# Reading a nanobody interface on a Rho N-terminal domain protein

Our target is a Rho termination factor N-terminal domain-containing protein, or possibly just one domain of it. The site is a mostly helical surface, with a loop at the end of the chain alongside.

Here is the target: MSKDLSDSRNRKRLKKSSFALPEQEKYPIPDIEHARNALARVAQHGSEAEKQKVRAAVEKKYPSLKKDD

And here is our starting nanobody: EVQLVESGGGVVQPGRSLRLSCAASGFPFSHYFMHWVRQAPGKGLEWIGWIFNDDMSKYNPSLKSLVTISRDDSTNTLYLQMNSLRAEDTAIYYCARPAYILRETDLKYWGKGTLVTVSS

Folding the sequences together gives this model.
Amino acid sequence: MSKDLSDSRNRKRLKKSSFALPEQEKYPIPDIEHARNALARVAQHGSEAEKQKVRAAVEKKYPSLKKDD
Amino acid sequence: EVQLVESGGGVVQPGRSLRLSCAASGFPFSHYFMHWVRQAPGKGLEWIGWIFNDDMSKYNPSLKSLVTISRDDSTNTLYLQMNSLRAEDTAIYYCARPAYILRETDLKYWGKGTLVTVSS
Repeated sequence: MSKDLSDSRNRKRLKKSSFALPEQEKYPIPDIEHARNALARVAQHGSEAEKQKVRAAVEKKYPSLKKDD
Repeated sequence: EVQLVESGGGVVQPGRSLRLSCAASGFPFSHYFMHWVRQAPGKGLEWIGWIFNDDMSKYNPSLKSLVTISRDDSTNTLYLQMNSLRAEDTAIYYCARPAYILRETDLKYWGKGTLVTVSS
């Protein structure tokens, strides 16, 4: 990663992109296993709005999970 | 081909316990939410719960104290443990899988069901 940027700013950018809800820092999705976990967590505890946002974020970051039959 | 086959139903006395099984094949079982749903005679479908893994599950609140859902991903088998059975638990019990890996809703694939009769 670029060393000319502050490490904390680079970490914050990577940290934000690692969450399905970045502004709230909720539902980490840094890899496919975490993404599947996030879908289960939001299904268990989340509002309908949160479920839709997490599904969209996971689908965008991991398009292979958009599998039909 | 996605296949779900329930087993373990039968006639049981009130107050007894029963464990149902659902053998899954034709898809990567460990990747999907799995559901149990039942239908009492002459009634609509009643959702029992889903399980994603050992730590993440959700239950119909009216049934939560009576049932436990578990899964064994090494054998592609879903389980429903039912305790303290009552006459109103008489139903056909189905396992079901959502259409998509990303969603716990939209149940597309269903087994044929297994009948549980709780005799008075």

We number each chain sequentially, without an antibody numbering scheme. The target's helices offer nonpolar side chains at L39, A40, A43 and L65, among polar and charged neighbours such as R36, R41, Q44, K51 and R55. The loop contributes the acidic D69.

At the outset, the nanobody's CDR1 and CDR2 cover the stretch from target R36 to Q44, while CDR3 reaches across to K51, R55, L65 and the tail. All the structures and binding effects here are computed predictions, so they may be mistaken. Each round mutates the best design so far, which we call the incumbent.

## Round 1: L102V

L102V in the binder's CDR3, compared with the incumbent, produces about the same predicted binding. Leucine rests against target L39, E59, L65 and K66. Valine, a carbon shorter, keeps all but K66, and elsewhere binder Y109 loses its hydrogen bond to target D69. A smaller hydrophobic side chain seems adequate here, but the starting design remains the incumbent.

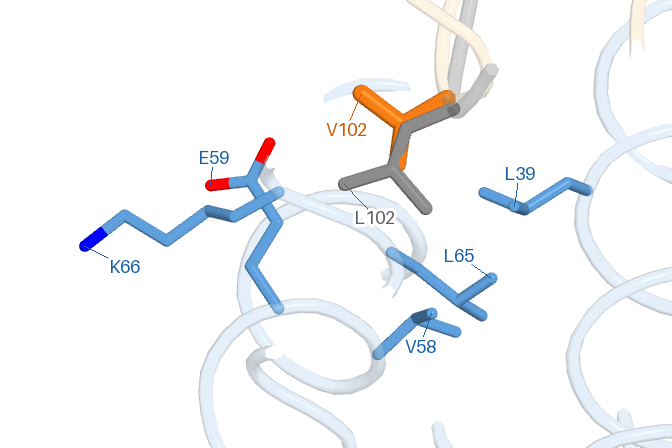
L102V is shown with the old side chain in gray, the new one in orange, and target L39, V58, E59, L65 and K66 in blue. Throughout, dashed lines are the polar contacts of just the one model drawn; the description keeps to bonds found in a majority of the models.

## Round 2: F52H

We evaluate F52H, in CDR2, for its effect on binding, and the predicted call is favorable. Both rings lie against target R36 and A40. Binder F33 gains contact with target L39, while binder S30 loses its backbone hydrogen bond to R36. Perhaps a smaller, more polar ring better suits a spot beside arginine. We carry F52H forward.

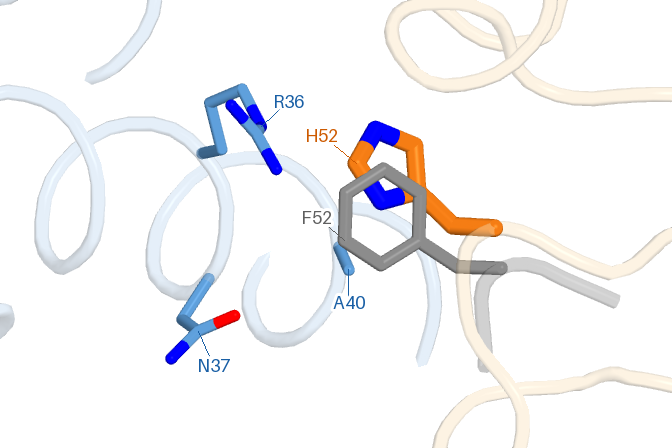
F52H appears beside target R36, N37 and A40.

## Round 3: W50Y

The computed annotation for W50Y, in CDR2, is strongly affinity-reducing. Tryptophan covers target A43 and Q44, and with tyrosine the nanobody cannot be placed reliably. Alanine presents only a methyl group, so covering this part of the helix may take tryptophan's broad double ring. We keep W50.

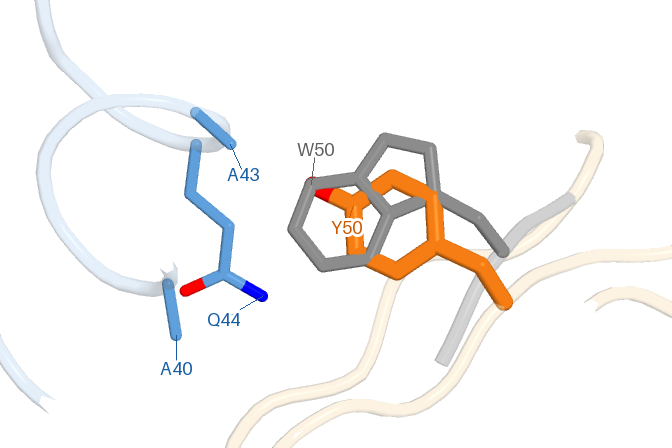
W50Y faces target A40, A43 and Q44.

## Round 4: F33I and R103M

F33I in CDR1 and R103M in CDR3 together produce much looser predicted binding than the incumbent. Binder F33 normally lies across target L39, A40 and A43, and binder R103 leans on target R55. The variant has no dependable binding geometry. Losing the aromatic face could explain that, but we cannot separate the mutations, and neither is kept.

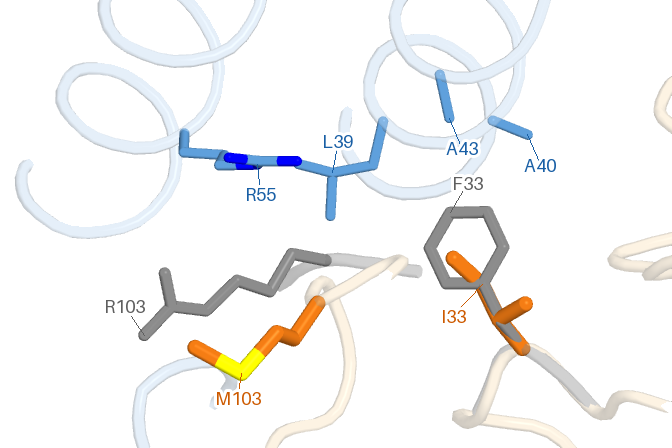
F33I and R103M are overlaid on the incumbent's pose, near target L39, A40, A43 and R55.

## Round 5: M56T

For M56T, in CDR2, the predicted call on binding is strongly unfavorable. Methionine stretches along target N37, A40 and R41, whereas with threonine the complex becomes uncertain. Threonine is short and carries a hydroxyl, so it probably offers too little nonpolar surface. The incumbent stands.

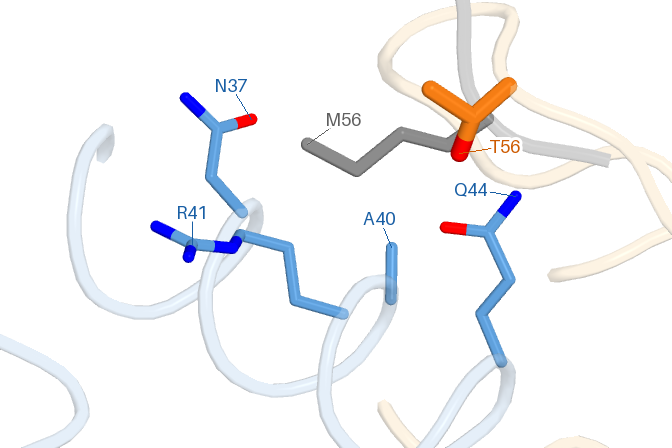
M56T is laid onto the incumbent's pose beside target N37, A40, R41 and Q44.

## Round 6: Y109D

Y109D, in CDR3, is annotated as affinity-reducing in the prediction. Tyrosine touches target D69 and hydrogen-bonds to it, while aspartate makes no lasting contact, plausibly because the like charges repel. Elsewhere, binder I101 gains target D68, but binder F33 loses target L39 and binder H52 loses target R36. The cost may therefore be spread across the interface. We keep Y109.

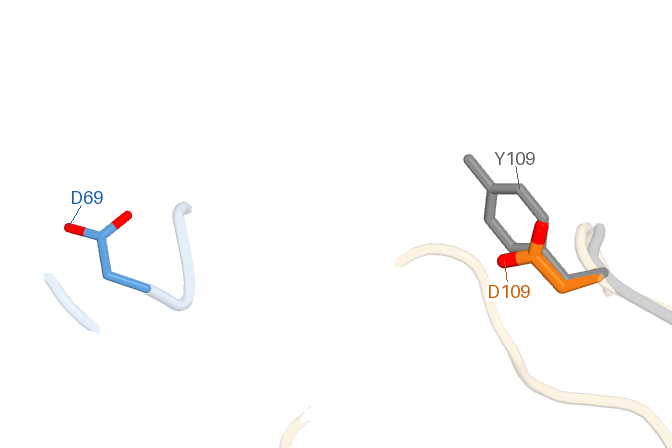
Y109D is shown with target D69.

## Round 7: W50Y and R97Y

W50Y in CDR2 with R97Y in CDR3 produces far looser modelled binding than the incumbent. The pair removes both the tryptophan over target A43 and Q44 and the arginine that forms a salt bridge with target D69. No trustworthy arrangement emerges. Since W50Y alone is already very costly, we learn little about position 97, and we drop both.

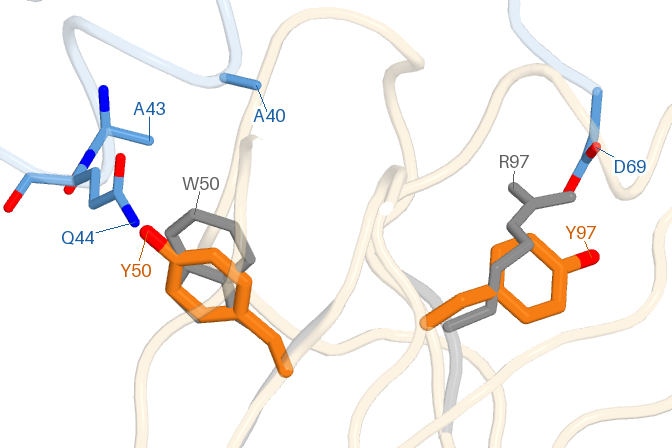
W50Y and R97Y are superimposed on the incumbent's pose with target A40, A43, Q44 and D69.

## Round 8: W50L

We assess W50L, and the computed verdict on binding is strongly unfavorable. With leucine replacing the ring that meets target A43 and Q44, the nanobody's position is unresolved. Leucine is hydrophobic but smaller and not flat, which suggests that greasiness alone is insufficient here. Tryptophan stays.

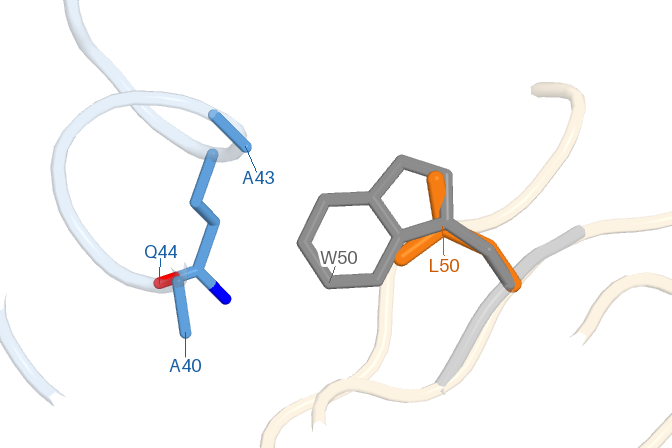
W50L is overlaid on the incumbent's pose, facing target A40, A43 and Q44.

## Round 9: H52D and I101M

The predicted annotation for H52D in CDR2 with I101M in CDR3 is strongly affinity-reducing. In the incumbent, H52 meets target R36 and A40, and I101 meets target L65. The variant yields no reliable complex. You might expect aspartate to pair with R36, but losing the ring over A40 may outweigh that. This round alone cannot assign the blame, and neither mutation stays.

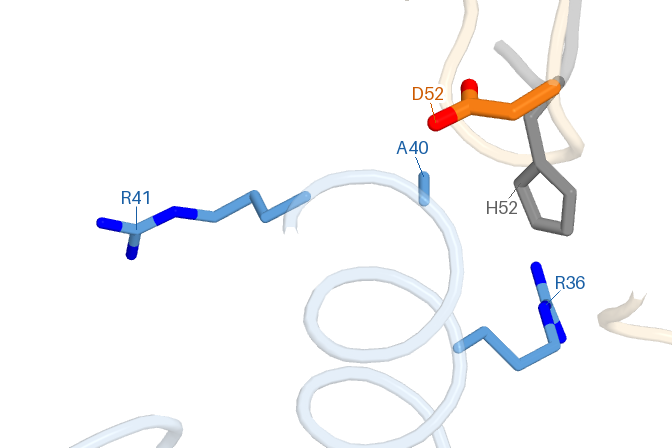
H52D is laid onto the incumbent's pose near target R36, A40 and R41.

## Round 10: E104R

E104R in CDR3, set against the incumbent, produces much looser predicted binding. Glutamate touches target A43 and forms salt bridges with target K51 and R55. Arginine brings a positive charge to that positive patch, and repulsion is a likely reason why no convincing placement remains. We keep E104.

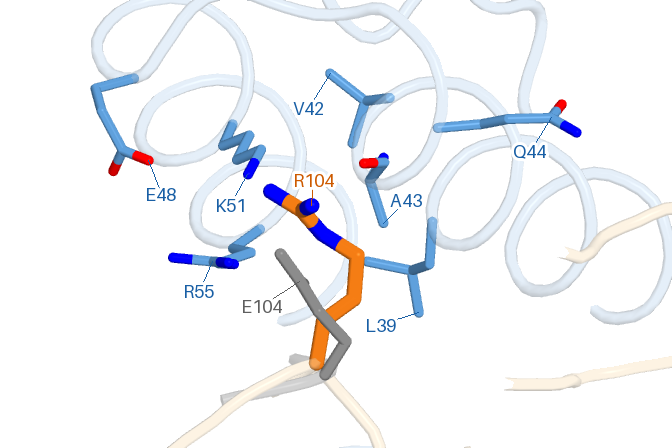
E104R is overlaid on the incumbent's pose among target residues including A43, E48, K51 and R55.

## Round 11: R97I and I101L

Taking R97I and I101L together, both in CDR3, the predicted call is strongly unfavorable. R97I removes the charge that pairs with target D69, and I101L moves the branch point of the side chain against target L65. The binding mode becomes unclear. Either charge or shape could be responsible, and the incumbent is unchanged.

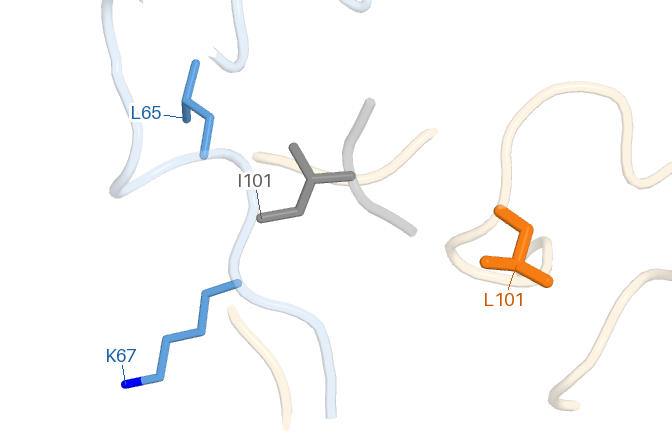
I101L is superimposed on the incumbent's pose beside target L65 and K67.

## Round 12: W50S

For W50S, the computed annotation is strongly affinity-reducing. Serine removes nearly all the bulk that covers target A43 and Q44, and the nanobody finds no well-defined seat. A small polar group presumably cannot replace that surface. We retain W50.

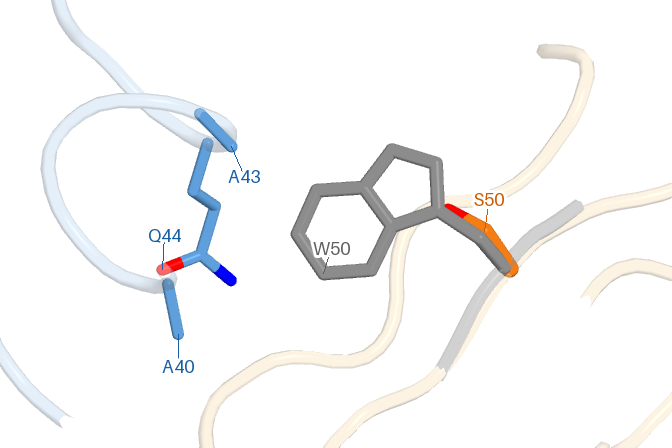
W50S is laid onto the incumbent's pose with target A40, A43 and Q44.

## Round 13: P28T and Y32H

P28T and Y32H, both in CDR1, produce tighter predicted binding than the incumbent. Position 28 has no consistent target contact before or after. Y32 grazes target K67 and D69, and H32 just brushes D68. Meanwhile binder I101 gains target D68, and binder F33 loses target L39.

These contacts do not explain the gain. Replacing proline may let the loop settle differently, but we cannot credit either mutation alone. Both go forward.

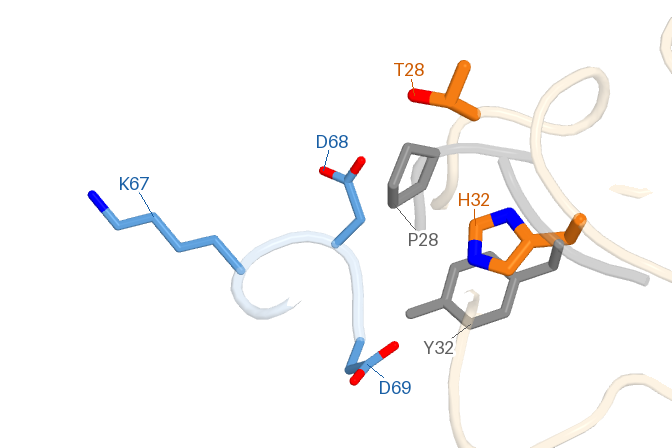
Y32H and P28T are shown with target K67, D68 and D69.

## Round 14: W50I

We evaluate W50I on the new incumbent, and the predicted call is strongly unfavorable. With isoleucine in place of the tryptophan against target A43 and Q44, the model gives no credible docking. As with leucine, a branched aliphatic group seems a poor substitute for a wide ring. W50 remains.

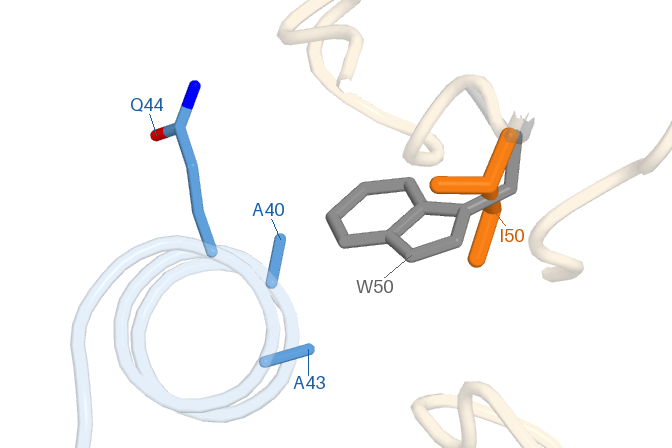
W50I is overlaid on the incumbent's pose near target A40, A43 and Q44.

## Round 15: L102V and E104P

The modelled annotation for L102V with E104P, in CDR3, is strongly affinity-reducing. The nanobody shifts, and its I101 loses target D68. V102 keeps target L39, E59 and L65, adding K66 and a hydrogen bond between its backbone and that of L65. P104, however, only skims target A43, and the salt bridges to K51 and R55 are gone.

Because L102V alone is neutral in round 1, proline is the likelier cause, through lost charge or a constrained backbone. We keep neither.

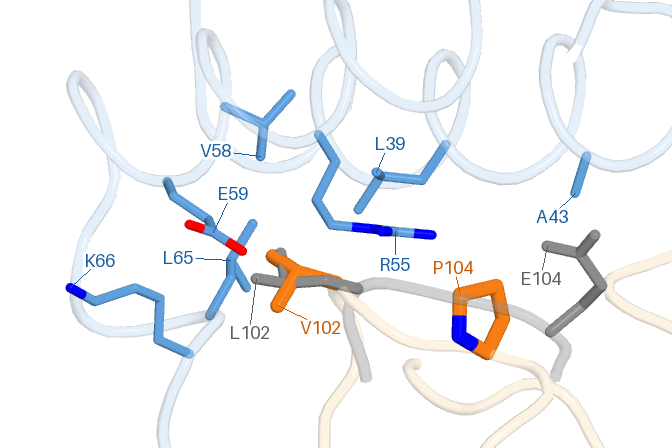
L102V and E104P appear with target L39, A43, R55, V58, E59, L65 and K66.

## Round 16: R103D

R103D in CDR3 produces far looser predicted binding than the incumbent. Binder R103 lies against target R55, so an acid looks attractive on paper, yet the variant cannot be positioned with confidence. Arginines can stack despite their like charges, and aspartate may be too short to replace that contact. We keep R103.

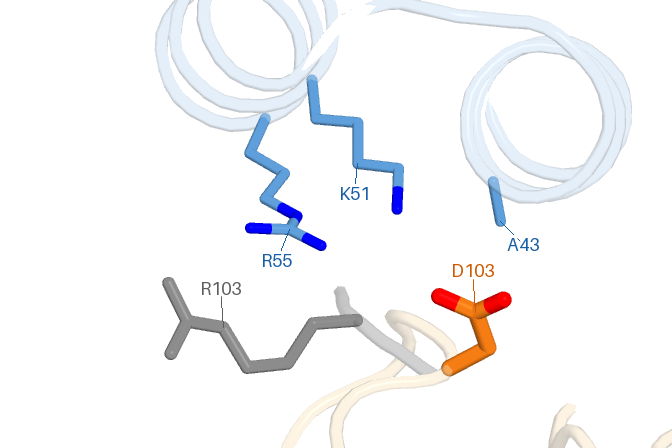
R103D is superimposed on the incumbent's pose with target A43, K51 and R55.

## Round 17: M56I

For M56I, in CDR2, the computed call on binding is favorable. Isoleucine keeps target A40 and R41 and trades N37 for Q44. Elsewhere, binder L102 gains target K66 and binder I101 loses target D68. Isoleucine branches like the threonine of round 5, but it is larger and wholly nonpolar, so hydrophobic surface probably matters here. M56I joins the incumbent.

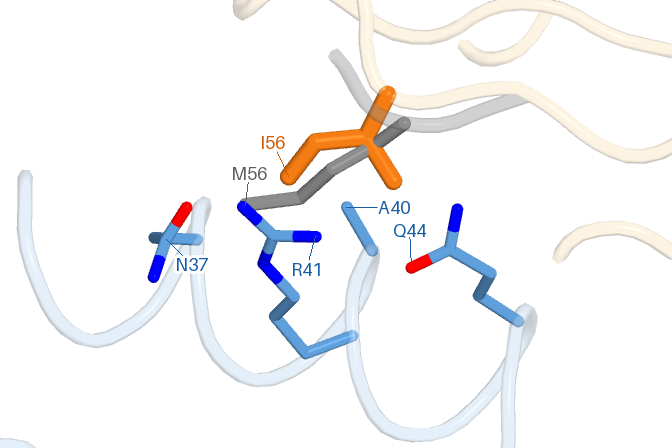
M56I sits beside target N37, A40, R41 and Q44.

## Round 18: I56Q and Y100K

I56Q in CDR2 with Y100K in CDR3 is predicted to be strongly affinity-reducing. Glutamine keeps target A40 and hydrogen-bonds to N37, but gives up R41 and Q44. Y100 rests against target D69, whereas lysine finds no stable partner despite its complementary charge. The new hydrogen bond apparently cannot repay the lost packing, though either mutation could dominate. Both are set aside.

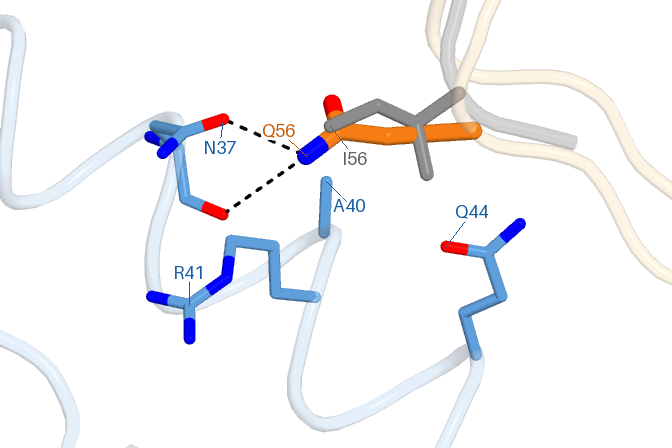
I56Q is shown with target N37, A40, R41 and Q44.

## Round 19: I101M

I101M in CDR3, compared with the incumbent, produces roughly equivalent predicted binding. Both side chains touch target L65. Binder K108 gains a salt bridge to target D68, and binder Y109 also meets D68, without evident benefit. This tolerance points to H52D as the likelier problem in round 9, although the background differs. The incumbent stays.

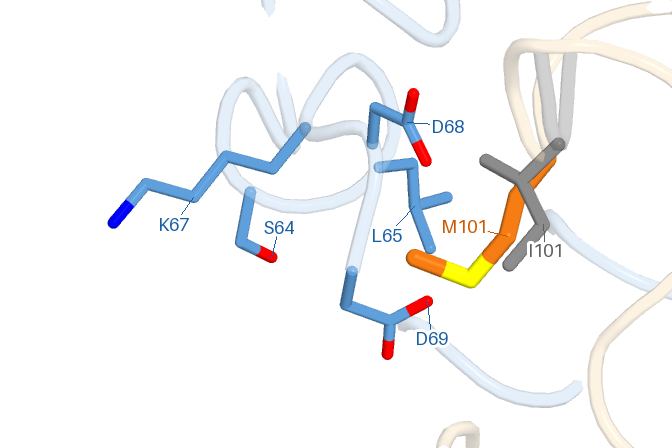
I101M appears beside target S64, L65, K67, D68 and D69.

## What this target wants

The best design overall carries P28T, Y32H, F52H and M56I, and reads: EVQLVESGGGVVQPGRSLRLSCAASGFTFSHHFMHWVRQAPGKGLEWIGWIHNDDISKYNPSLKSLVTISRDDSTNTLYLQMNSLRAEDTAIYYCARPAYILRETDLKYWGKGTLVTVSS

Its predicted binding ranks far above that of the starting design, with moderate confidence in the modelled interface.

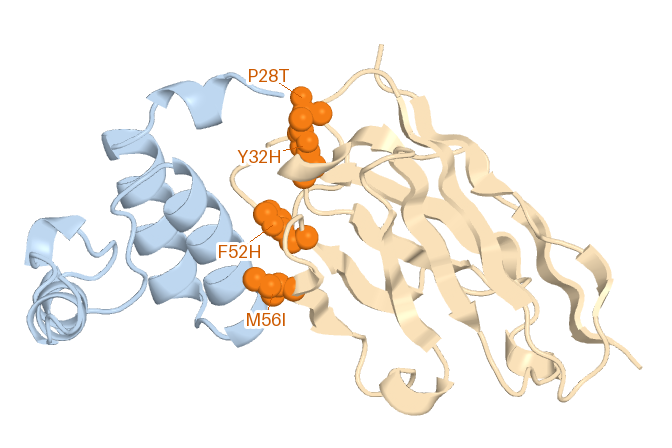
The whole final complex shows the target in pale blue and the binder in pale orange, with side chains that differ from the start as orange spheres.

The predictions favor broad nonpolar cover over target A40 and A43. Binder F33 and W50 supply it, and tyrosine, leucine, serine and isoleucine all fall far short at position 50. Nearby, they prefer histidine to phenylalanine at 52 and isoleucine to methionine at 56. In CDR1 they favor T28 and H32 as a pair, for reasons the contacts leave open.

In CDR3, they favor glutamate at 104 facing target K51 and R55, and hydrophobic side chains at 101 and 102 against target L65, with some freedom of shape. Contacts with the target's acidic tail vary between designs and are a less certain guide, although tyrosine is preferred to aspartate at binder position 109.

What the predictions discourage in the binder is shrinking W50, putting a small polar residue at 56, reversing the charge at 104, or trading R103 for aspartate simply because the target has a positive charge nearby.